# Designing a minibinder against a Caloramator TPR repeat protein

The target is a TPR repeat protein from Caloramator (COG0457), or possibly one domain of it.

Target sequence: MDEKIVKLISDKKLNEAKVLAMKTYFLNKKKYYYYLGLCYCAEGKYSEAIEKFLKAEKLGLKHYLLYYNLGTAYIEINKLDNAKECLKKSIELNNNYNNSFLNLAYIYIKEKNLKAAYRIIKSVSCFNDVPLLYEIEENIYKELIK

Starting minibinder: MIARLRLQIKWASTLAEIFAEAIKREGSKGGEEDDPFFDLRSLERIYRALQKLLDELQRELEALAERDAN

Modelled complex:
């Protein structure tokens, strides 16, 4: 991934980010559309972002970040079934990208499916050093089998 | 049932504690990462959703407990 473009987006310098993406990827339109989609997300224009992410996908971009960001945009417009589909595909392409699991867990929490959310969260590496996780899991498991 | 609500509250409370700890750890690192692999906003969104759900479940439990007392 191009760190300069991501930095500009993070700093909200979105016109500069769009210009740099165009200059960098004029011969690789699938990546150009991907970064344009990220700019629209940063502007809160999620429907427009989805449109650009889908163009990138149609042009052959197959990357876990595409599906993560597409899924995130679907969450923002409350299309949760589309979001789940995208996030599962993101996890399929990279099962070490924690944010895809987190967003999938978020959807399960909104659906009140707390057991599914917990199962997903066990796979997220940023929780590996929470010392009470296994004790809490055991206590919850004991309550479930009573 | 009250027992089912208490179990759901325990699940949601436990998840909220896990996410609160994760937010504290990630927020205290202080380093800037250029890599978009991790988004603290996702952790915070989940934490907010869990707190909202906990408030809802607690109100339901209180309503049921009040009806049983009457």
């Amino acid at each position: 991934m191009d760190e300069k473009i991501v930095k500009l987006i993070s700093d909200k310098k979105l016109n500069e980010a769009k210009v740099l993406a165009m200059k960098t990827y004029f011969l690789n339109k699938k990546k150009y559309y991907y970064y344009l989609g990220l700019c629209y997300c940063a502007e809160g224009k999620y429907s427009e972002a989805i449109e650009k992410f889908l163009k990138a996908e149609k042009l052959g971009l197959k990357h876990y970040l595409l599906y993560y960001n597409l899924g995130t945009a679907y969450i923002e417009i409350n299309k949760l079934d589309n979001a789940k589909e995208c996030l599962k595909k993101s996890i399929e392409l990279n099962n070490n990208y924690n944010n895809s699991f987190l967003n999938l867990a978020y959807i399960y929490i909104k659906e009140k499916n707390l057991k599914a959310a917990y199962r997903i969260i066990k796979s997220v590496s940023c929780f590996n050093d929470v010392p009470l996780l296994y004790e809490i899991e055991e206590n919850i498991y004991k309550e479930l089998i009573k | 049932m009250i027992a089912r609500l208490r179990l759901q509250i325990k699940w949601a409370s436990t998840l909220a504690e896990i996410f609160a700890e994760a937010i504290k750890r990630e927020g205290s690192k202080g380093g800037e990462e250029d890599d978009p692999f991790f988004d603290l906003r996702s952790l915070e969104r989940i934490y907010r959703a869990l707190q909202k759900l906990l408030d809802e479940l607690q109100r339901e439990l209180e309503a049921l407990a009040e009806r049983d007392a009457n």

All structures here came from a model, and the effects on binding were predicted from those structures rather than measured.

1. The substitution Q8R, in the binder's first helix, raised the predicted affinity. The starting design could not be placed reliably on the target, whereas this variant settled with Arg8 hydrogen bonded to the backbone of target Lys112. Arginine reaches farther than glutamine and is a good donor to backbone carbonyls, which may have helped anchor the helix. The variant became the current lead.

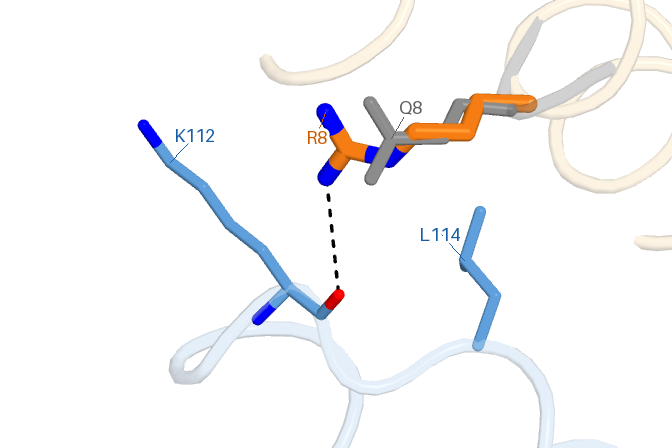
Q8R beside target Lys112 and Leu114, with the old side chain in gray, the new one in orange and target residues in blue. Here and below, any dashes link polar atoms that lie close in one sampled model; some don't hold up in repeat predictions, and the text doesn't count them.

2. With R45E, in the second helix, the design ranked worse. Arg45 had formed a salt bridge with target Glu76 and rested against Tyr106, but the glutamate variant had no dependable placement. Reversing the charge probably turned the attraction to Glu76 into repulsion, so Arg45 stayed.

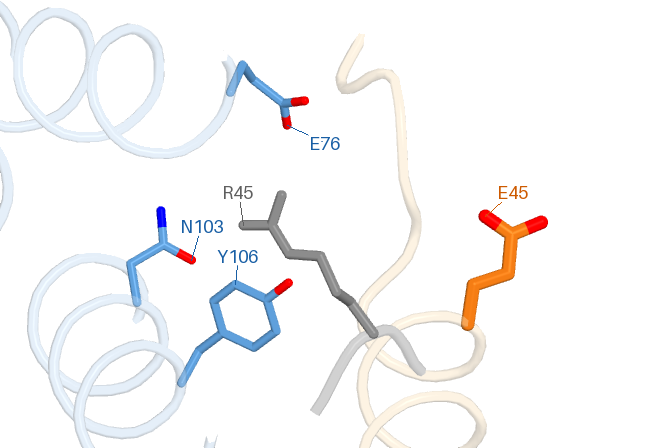
R45E laid onto the earlier design's pose, with target Glu76, Asn103 and Tyr106.

3. F37I, in the loop between the binder's helices, left the predicted affinity about the same. Phe37 had no consistent partner on the target, while Ile37 leaned on target Cys126. That added contact apparently counted for little, and the substitution was not kept.

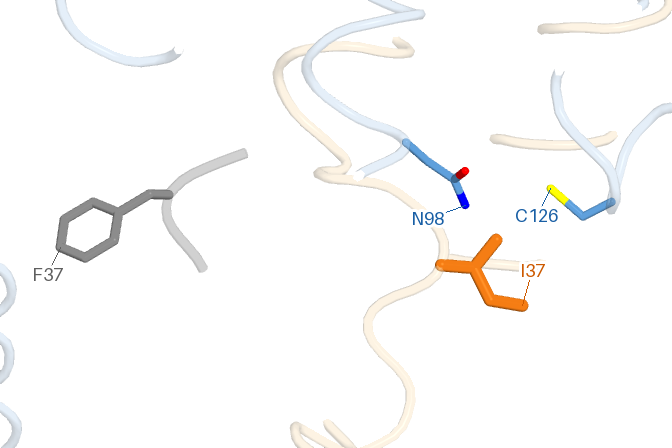
F37I near target Asn98 and Cys126, with the old binder laid onto the new pose.

4. The modelled interface improved with W11I, in the first helix. Trp11 had lain against target Leu114, Lys115, Asn139 and Ile140, and isoleucine kept these contacts except the one with Lys115. A compact aliphatic side chain may fit between Leu114 and Ile140 more comfortably than a broad indole ring. This variant took over as the current lead.

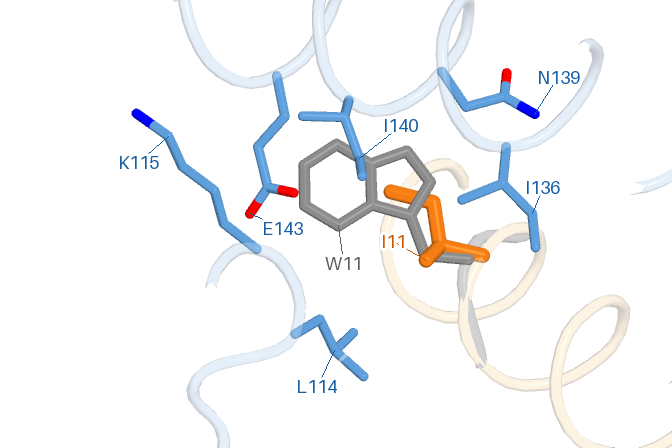
W11I among target Leu114, Lys115, Ile136, Asn139, Ile140 and Glu143.

5. The L5D variant was predicted to bind more weakly. Neither leucine nor aspartate at this first-helix position made lasting contact with the target, so the contacts do not explain the result. Aspartate is generally a poorer helix former, which is one possible cause. Leu5 was retained.

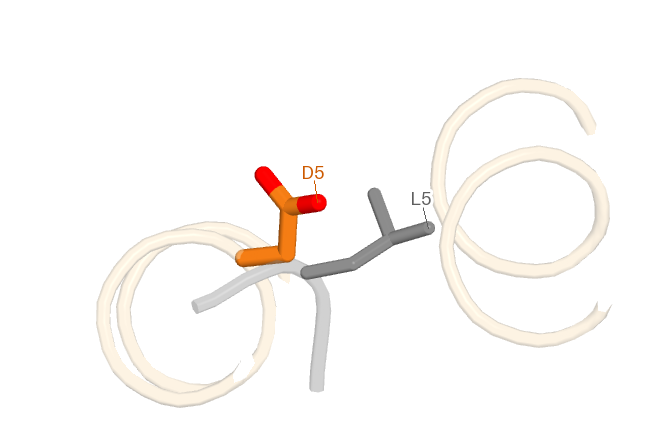
L5D, with no target residue close enough to be drawn.

6. E56Q, in the second helix, made no real difference to the ranking. The salt bridge from Glu56 to target Lys112 became a hydrogen bond from Gln56. A neutral polar partner seems to serve that lysine about as well as a charged one. The current lead kept its glutamate.

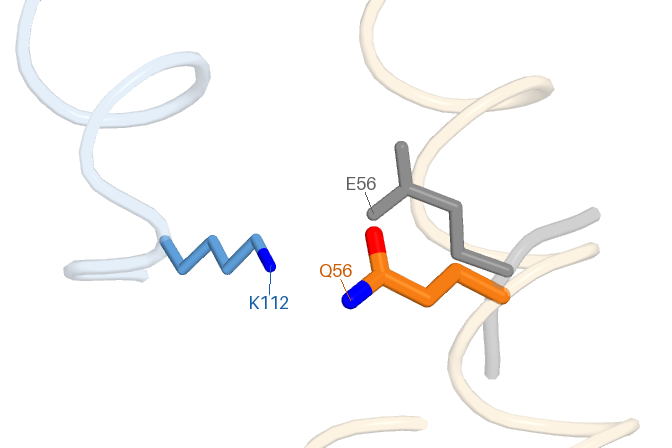
E56Q next to target Lys112.

7. Predicted affinity was far lower with L53G. Leu53, in the second helix, had nestled against target Lys112 and Leu114, and with glycine the model could not settle on a binding position. Glycine removes that nonpolar contact surface and also tends to loosen helices, and either effect could have contributed. The variant was dropped.

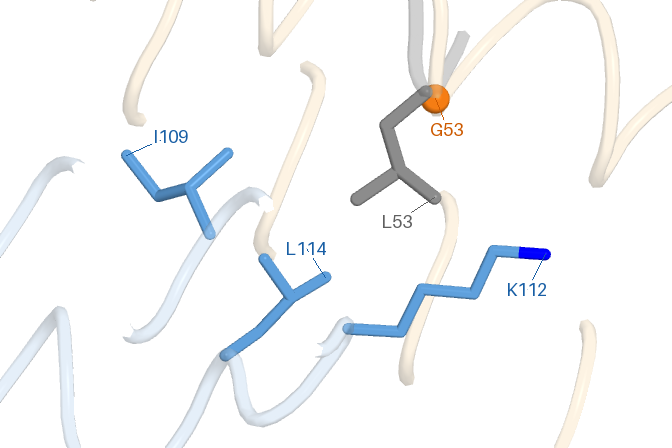
L53G with target Ile109, Lys112 and Leu114.

8. L53R, at the same position, ranked far worse than the current lead. Again the contacts with target Lys112 and Leu114 gave way to an uncertain placement. Arginine is long and suits helices, but it would bring a positive charge close to a lysine and a nonpolar patch. Together with the glycine result, this suggests that the site needs hydrophobic bulk, and Leu53 remained.

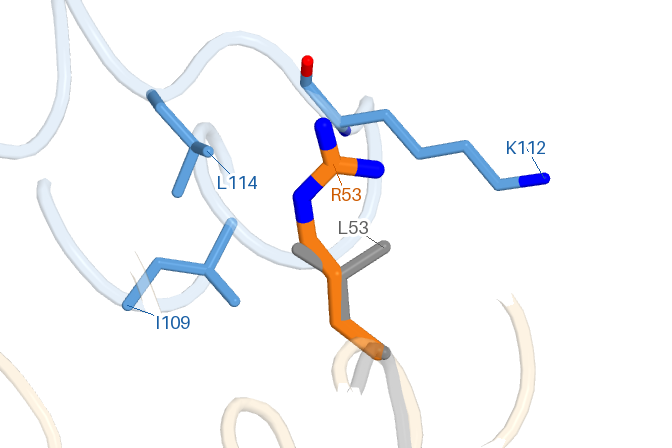
L53R laid onto the earlier design's pose, with target Ile109, Lys112 and Leu114.

9. With A12F, in the first helix, the modelled interface deteriorated. The methyl group of Ala12 had sat against target Leu114, and the phenylalanine variant could not be docked with confidence. Where a side chain this small already reaches the target, there is probably little room for a ring. The alanine was kept.

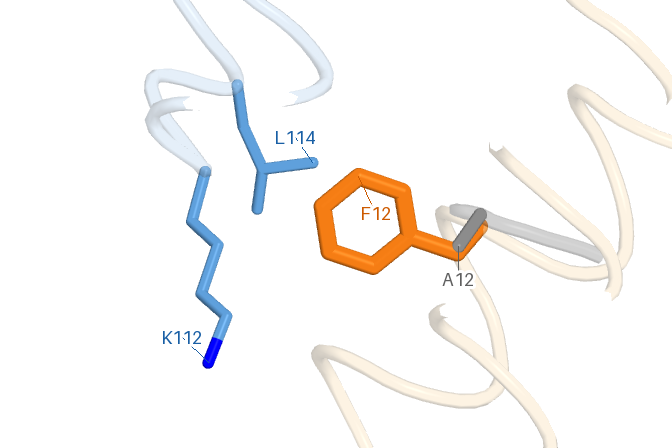
A12F beside target Lys112 and Leu114.

10. L43I, in the second helix, lowered the predicted affinity. Leu43 had rested on target Leu102, which isoleucine only grazed. The backbone of binder Phe37 gained a hydrogen bond to target Asn99, but the variant was still set aside. Isoleucine branches nearer the backbone than leucine does, and that shape may reach Leu102 less well.

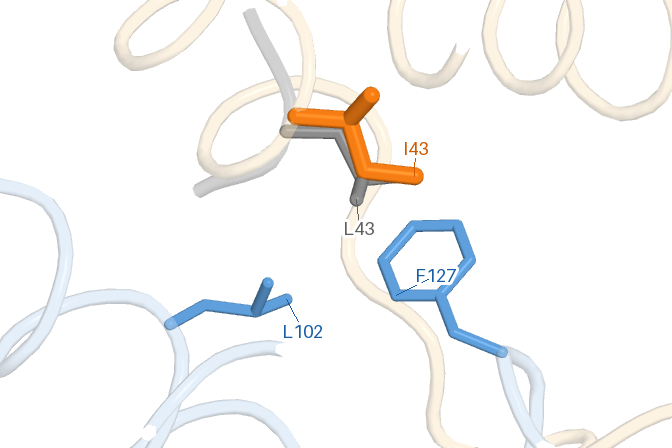
L43I with target Leu102 and Phe127.

11. A variant combining L5M, L7M and F19L, all in the first helix, was predicted to bind far more weakly. Leu5 had no regular target partner, Leu7 had touched target Lys142, and Phe19 had lain among target Leu102, Ile121 and Phe127. After the changes, no reliable arrangement emerged. Losing an aromatic ring from that hydrophobic cluster is a plausible cause, but the substitutions were not tested separately. None was carried forward.

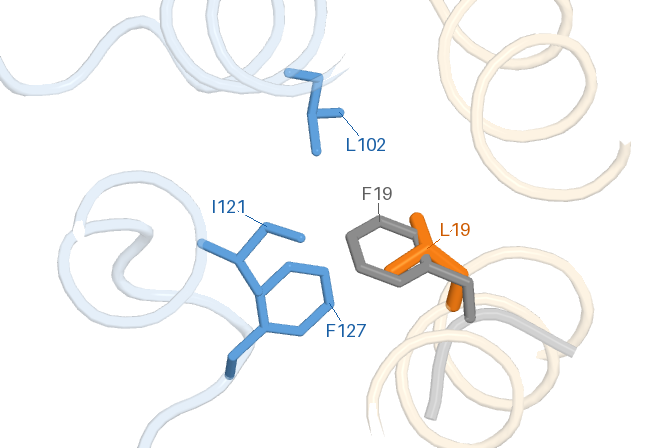
F19L among target Leu102, Ile121 and Phe127.

12. The design ranked better with I46V, in the second helix. Valine kept isoleucine's contacts with target Leu102 and Tyr106, and new ones appeared elsewhere. Binder Arg4 formed a salt bridge with target Glu143, the backbone of binder Asp39 hydrogen bonded to target Asn99, and binder Ala49 met target Ile109. Trimming a carbon may have let the helices seat more snugly. This became the current lead.

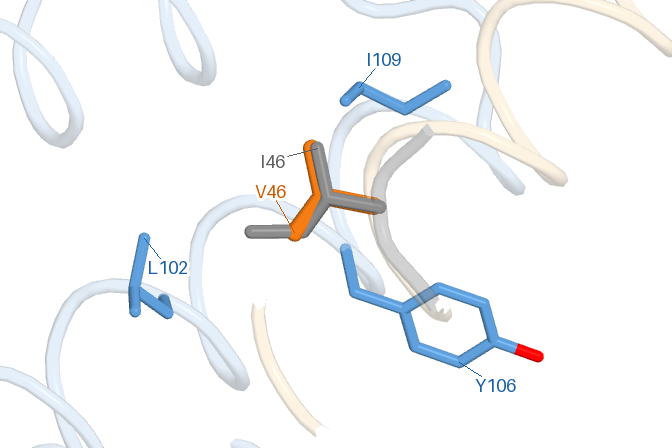
I46V with target Leu102, Tyr106 and Ile109.

13. Together, K10W and L15N in the first helix and F37M in the loop gave a far lower predicted affinity. In the current lead, Lys10 only brushed target Asn139, while Leu15 pressed against target Ile121 and Ile136. Phe37 by now touched target Cys126 and made a backbone hydrogen bond to Asn98. The variant's position on the target was uncertain. A polar asparagine between isoleucines is a likely liability, although its effect cannot be separated from the others. All were discarded.

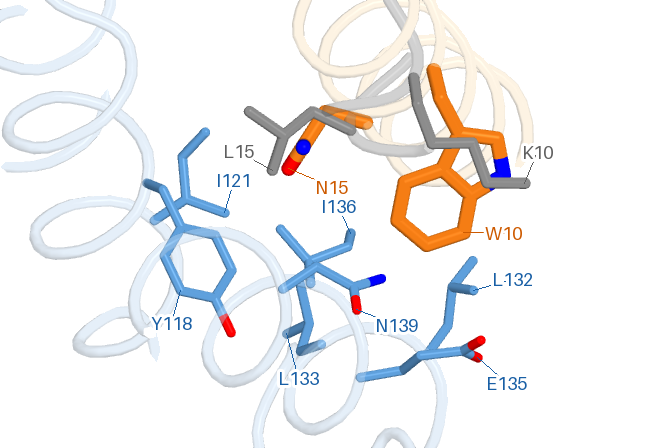
L15N and K10W, with target residues including Ile121, Ile136 and Asn139.

14. R8W, L15Y and A22L, made together in the first helix, ranked worse. Arg8 had supplied a hydrogen bond to the backbone of target Lys112 and a salt bridge to Glu143. Trp8 made neither, keeping the contact with target Leu114 and adding Lys115 and Tyr118. Tyr15 still met target Ile121 but exchanged Ile136 for Tyr118 and Leu133, while Leu22 touched target Phe127 as alanine had.

Elsewhere, binder Ser42 gained hydrogen bonds to target Tyr68 and Asn103, but binder Ala12 lost target Leu114 and binder Phe38 lost target Phe127. The larger side chains may have shifted the binder while giving up the polar anchoring of Arg8, though no single substitution can be blamed. The current lead stood.

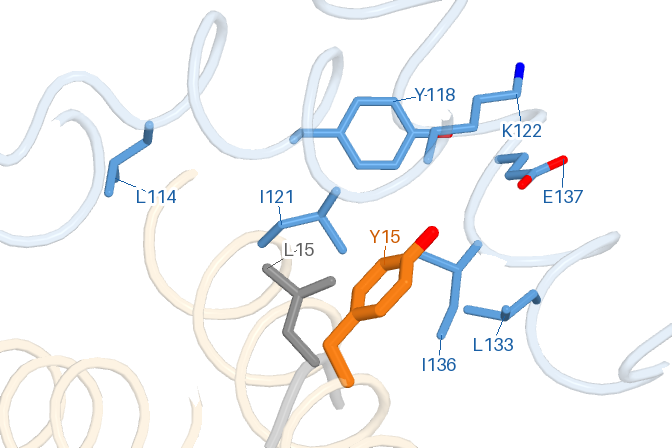
L15Y, with target residues including Tyr118, Ile121, Leu133 and Ile136.

15. Combining K10Q, F37T and D39I gave a higher predicted affinity. In the first helix, Gln10 skimmed target Asn139 just as lysine had. In the loop, Thr37 gave up phenylalanine's contact with target Cys126 and its backbone hydrogen bond to Asn98. At the start of the second helix, Asp39 had made a backbone hydrogen bond to target Asn99, whereas Ile39 lay against both Asn99 and Leu102.

The backbone of binder Phe38 now bonded to Asn99, although that residue lost touch with target Cys126 and Phe127. Added nonpolar contact at Leu102 could account for the gain, but the result belongs to the set, and all three substitutions entered the current lead.

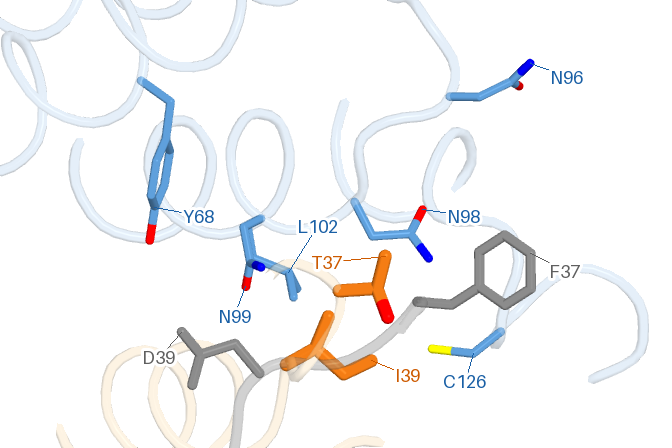
D39I and F37T, with target residues including Asn98, Asn99, Leu102 and Cys126.

16. The I39T variant was predicted to bind more weakly. Threonine made only glancing contact with target Asn99 and Leu102, and the backbone hydrogen bond from binder Phe38 to Asn99 disappeared. A new hydrogen bond between binder Gln10 and target Asn139 did not make up the difference. Threonine is branched like isoleucine but smaller and more polar, which points to the value of nonpolar bulk here. Ile39 stayed.

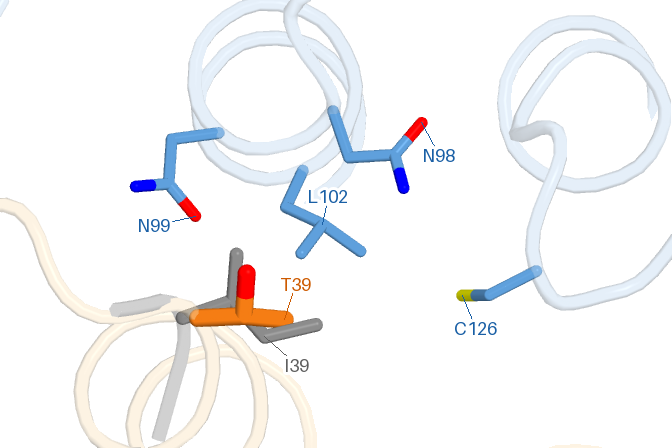
I39T near target Asn98, Asn99, Leu102 and Cys126.

17. With L15Y and A22D in the first helix and L53V in the second, the modelled interface deteriorated sharply. Leu15 had contacted target Ile121 and Ile136, Ala22 had met target Phe127, and Leu53 had rested against target Lys112 and Leu114. The variant found no convincing placement. Tyr15 had been compatible with a defined pose in variant 14, so the charge beside Phe127 or the shorter side chain at position 53 may have added to the trouble. The causes could not be separated, and the set was rejected.

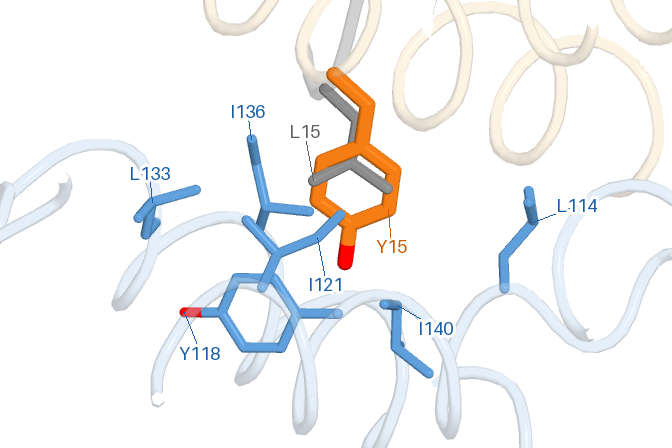
L15Y, with target residues including Tyr118, Ile121, Ile136 and Ile140.

18. E33L, in the loop, left the ranking essentially unchanged. Glutamate and leucine both made only marginal contact with target Ser10, so this position probably lies too far out for its chemistry to matter much. It was not adopted.

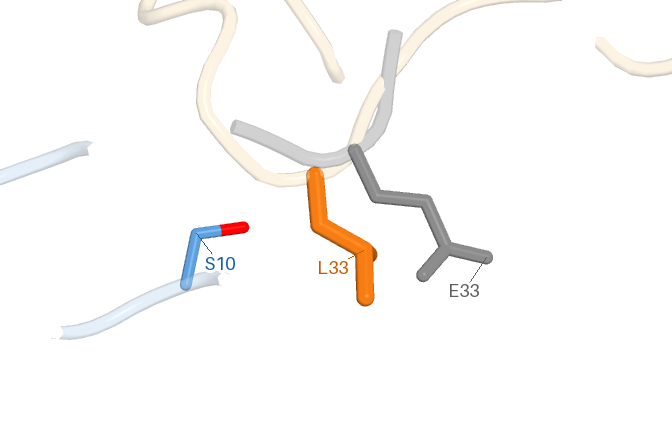
E33L near target Ser10.

19. Predicted affinity held about level with L7V, in the first helix. Leu7 had reached target Asn139, Lys142 and Glu143, whereas valine reached only Asn139. Contact between leucine and those charged residues seems to have added little. The current lead kept Leu7.

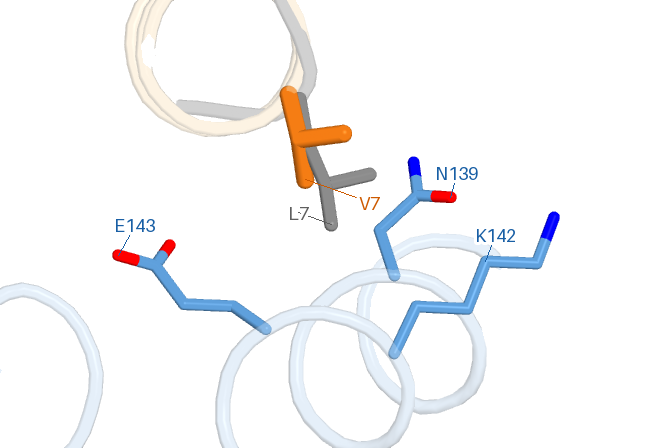
L7V with target Asn139, Lys142 and Glu143.

The best design overall was variant 15, carrying Q8R, K10Q, W11I, F37T, D39I and I46V. It ranked far better than the starting design, and its interface was predicted with confidence.

Final minibinder: MIARLRLRIQIASTLAEIFAEAIKREGSKGGEEDDPTFILRSLERVYRALQKLLDELQRELEALAERDAN

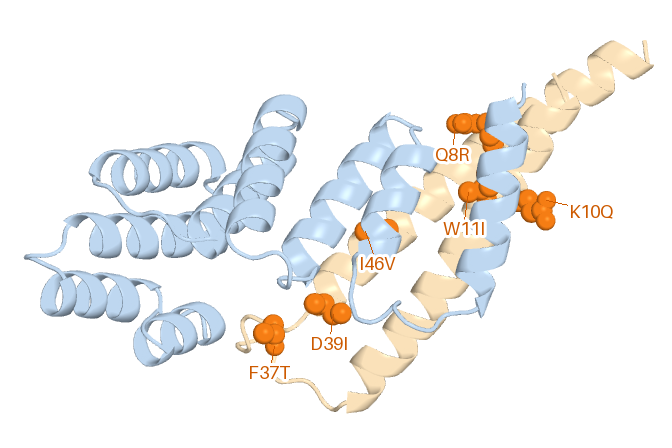
The whole final complex, with the target in pale blue, the binder in pale orange and the side chains that differ from the start as orange spheres.

For this target, the predictions favor two helices presenting closely fitted hydrophobic side chains. On the binder's first helix, position 11 did better with isoleucine than tryptophan against target Leu114 and Ile140, and position 12 did better with alanine than phenylalanine. Leu15, Ile18, Phe19 and Ala22 covered the target's nonpolar surface around Ile121, Phe127 and Ile136. Their individual needs are less certain, since Ile18 was never varied and the others changed only in combinations.

On the second helix, the predictions favor Ile39, Leu43 and Val46 around target Leu102, and Leu53 against target Lys112 and Leu114. Shape mattered as well as hydrophobicity, with leucine preferred over isoleucine at 43 and valine over isoleucine at 46.

Among polar residues, the models favor arginine at binder position 8, facing target Glu143 and the Lys112 backbone, and at 45, facing target Glu76. Binder Arg4 also paired with Glu143, and position 56 accepted glutamate or glutamine opposite Lys112. Single changes at positions 7, 33 and 37 made little predicted difference. The results argue against an acidic residue at 45 or aspartate at 5, large rings at 11 or 12, threonine at 39 and, most strongly, glycine or arginine in place of Leu53.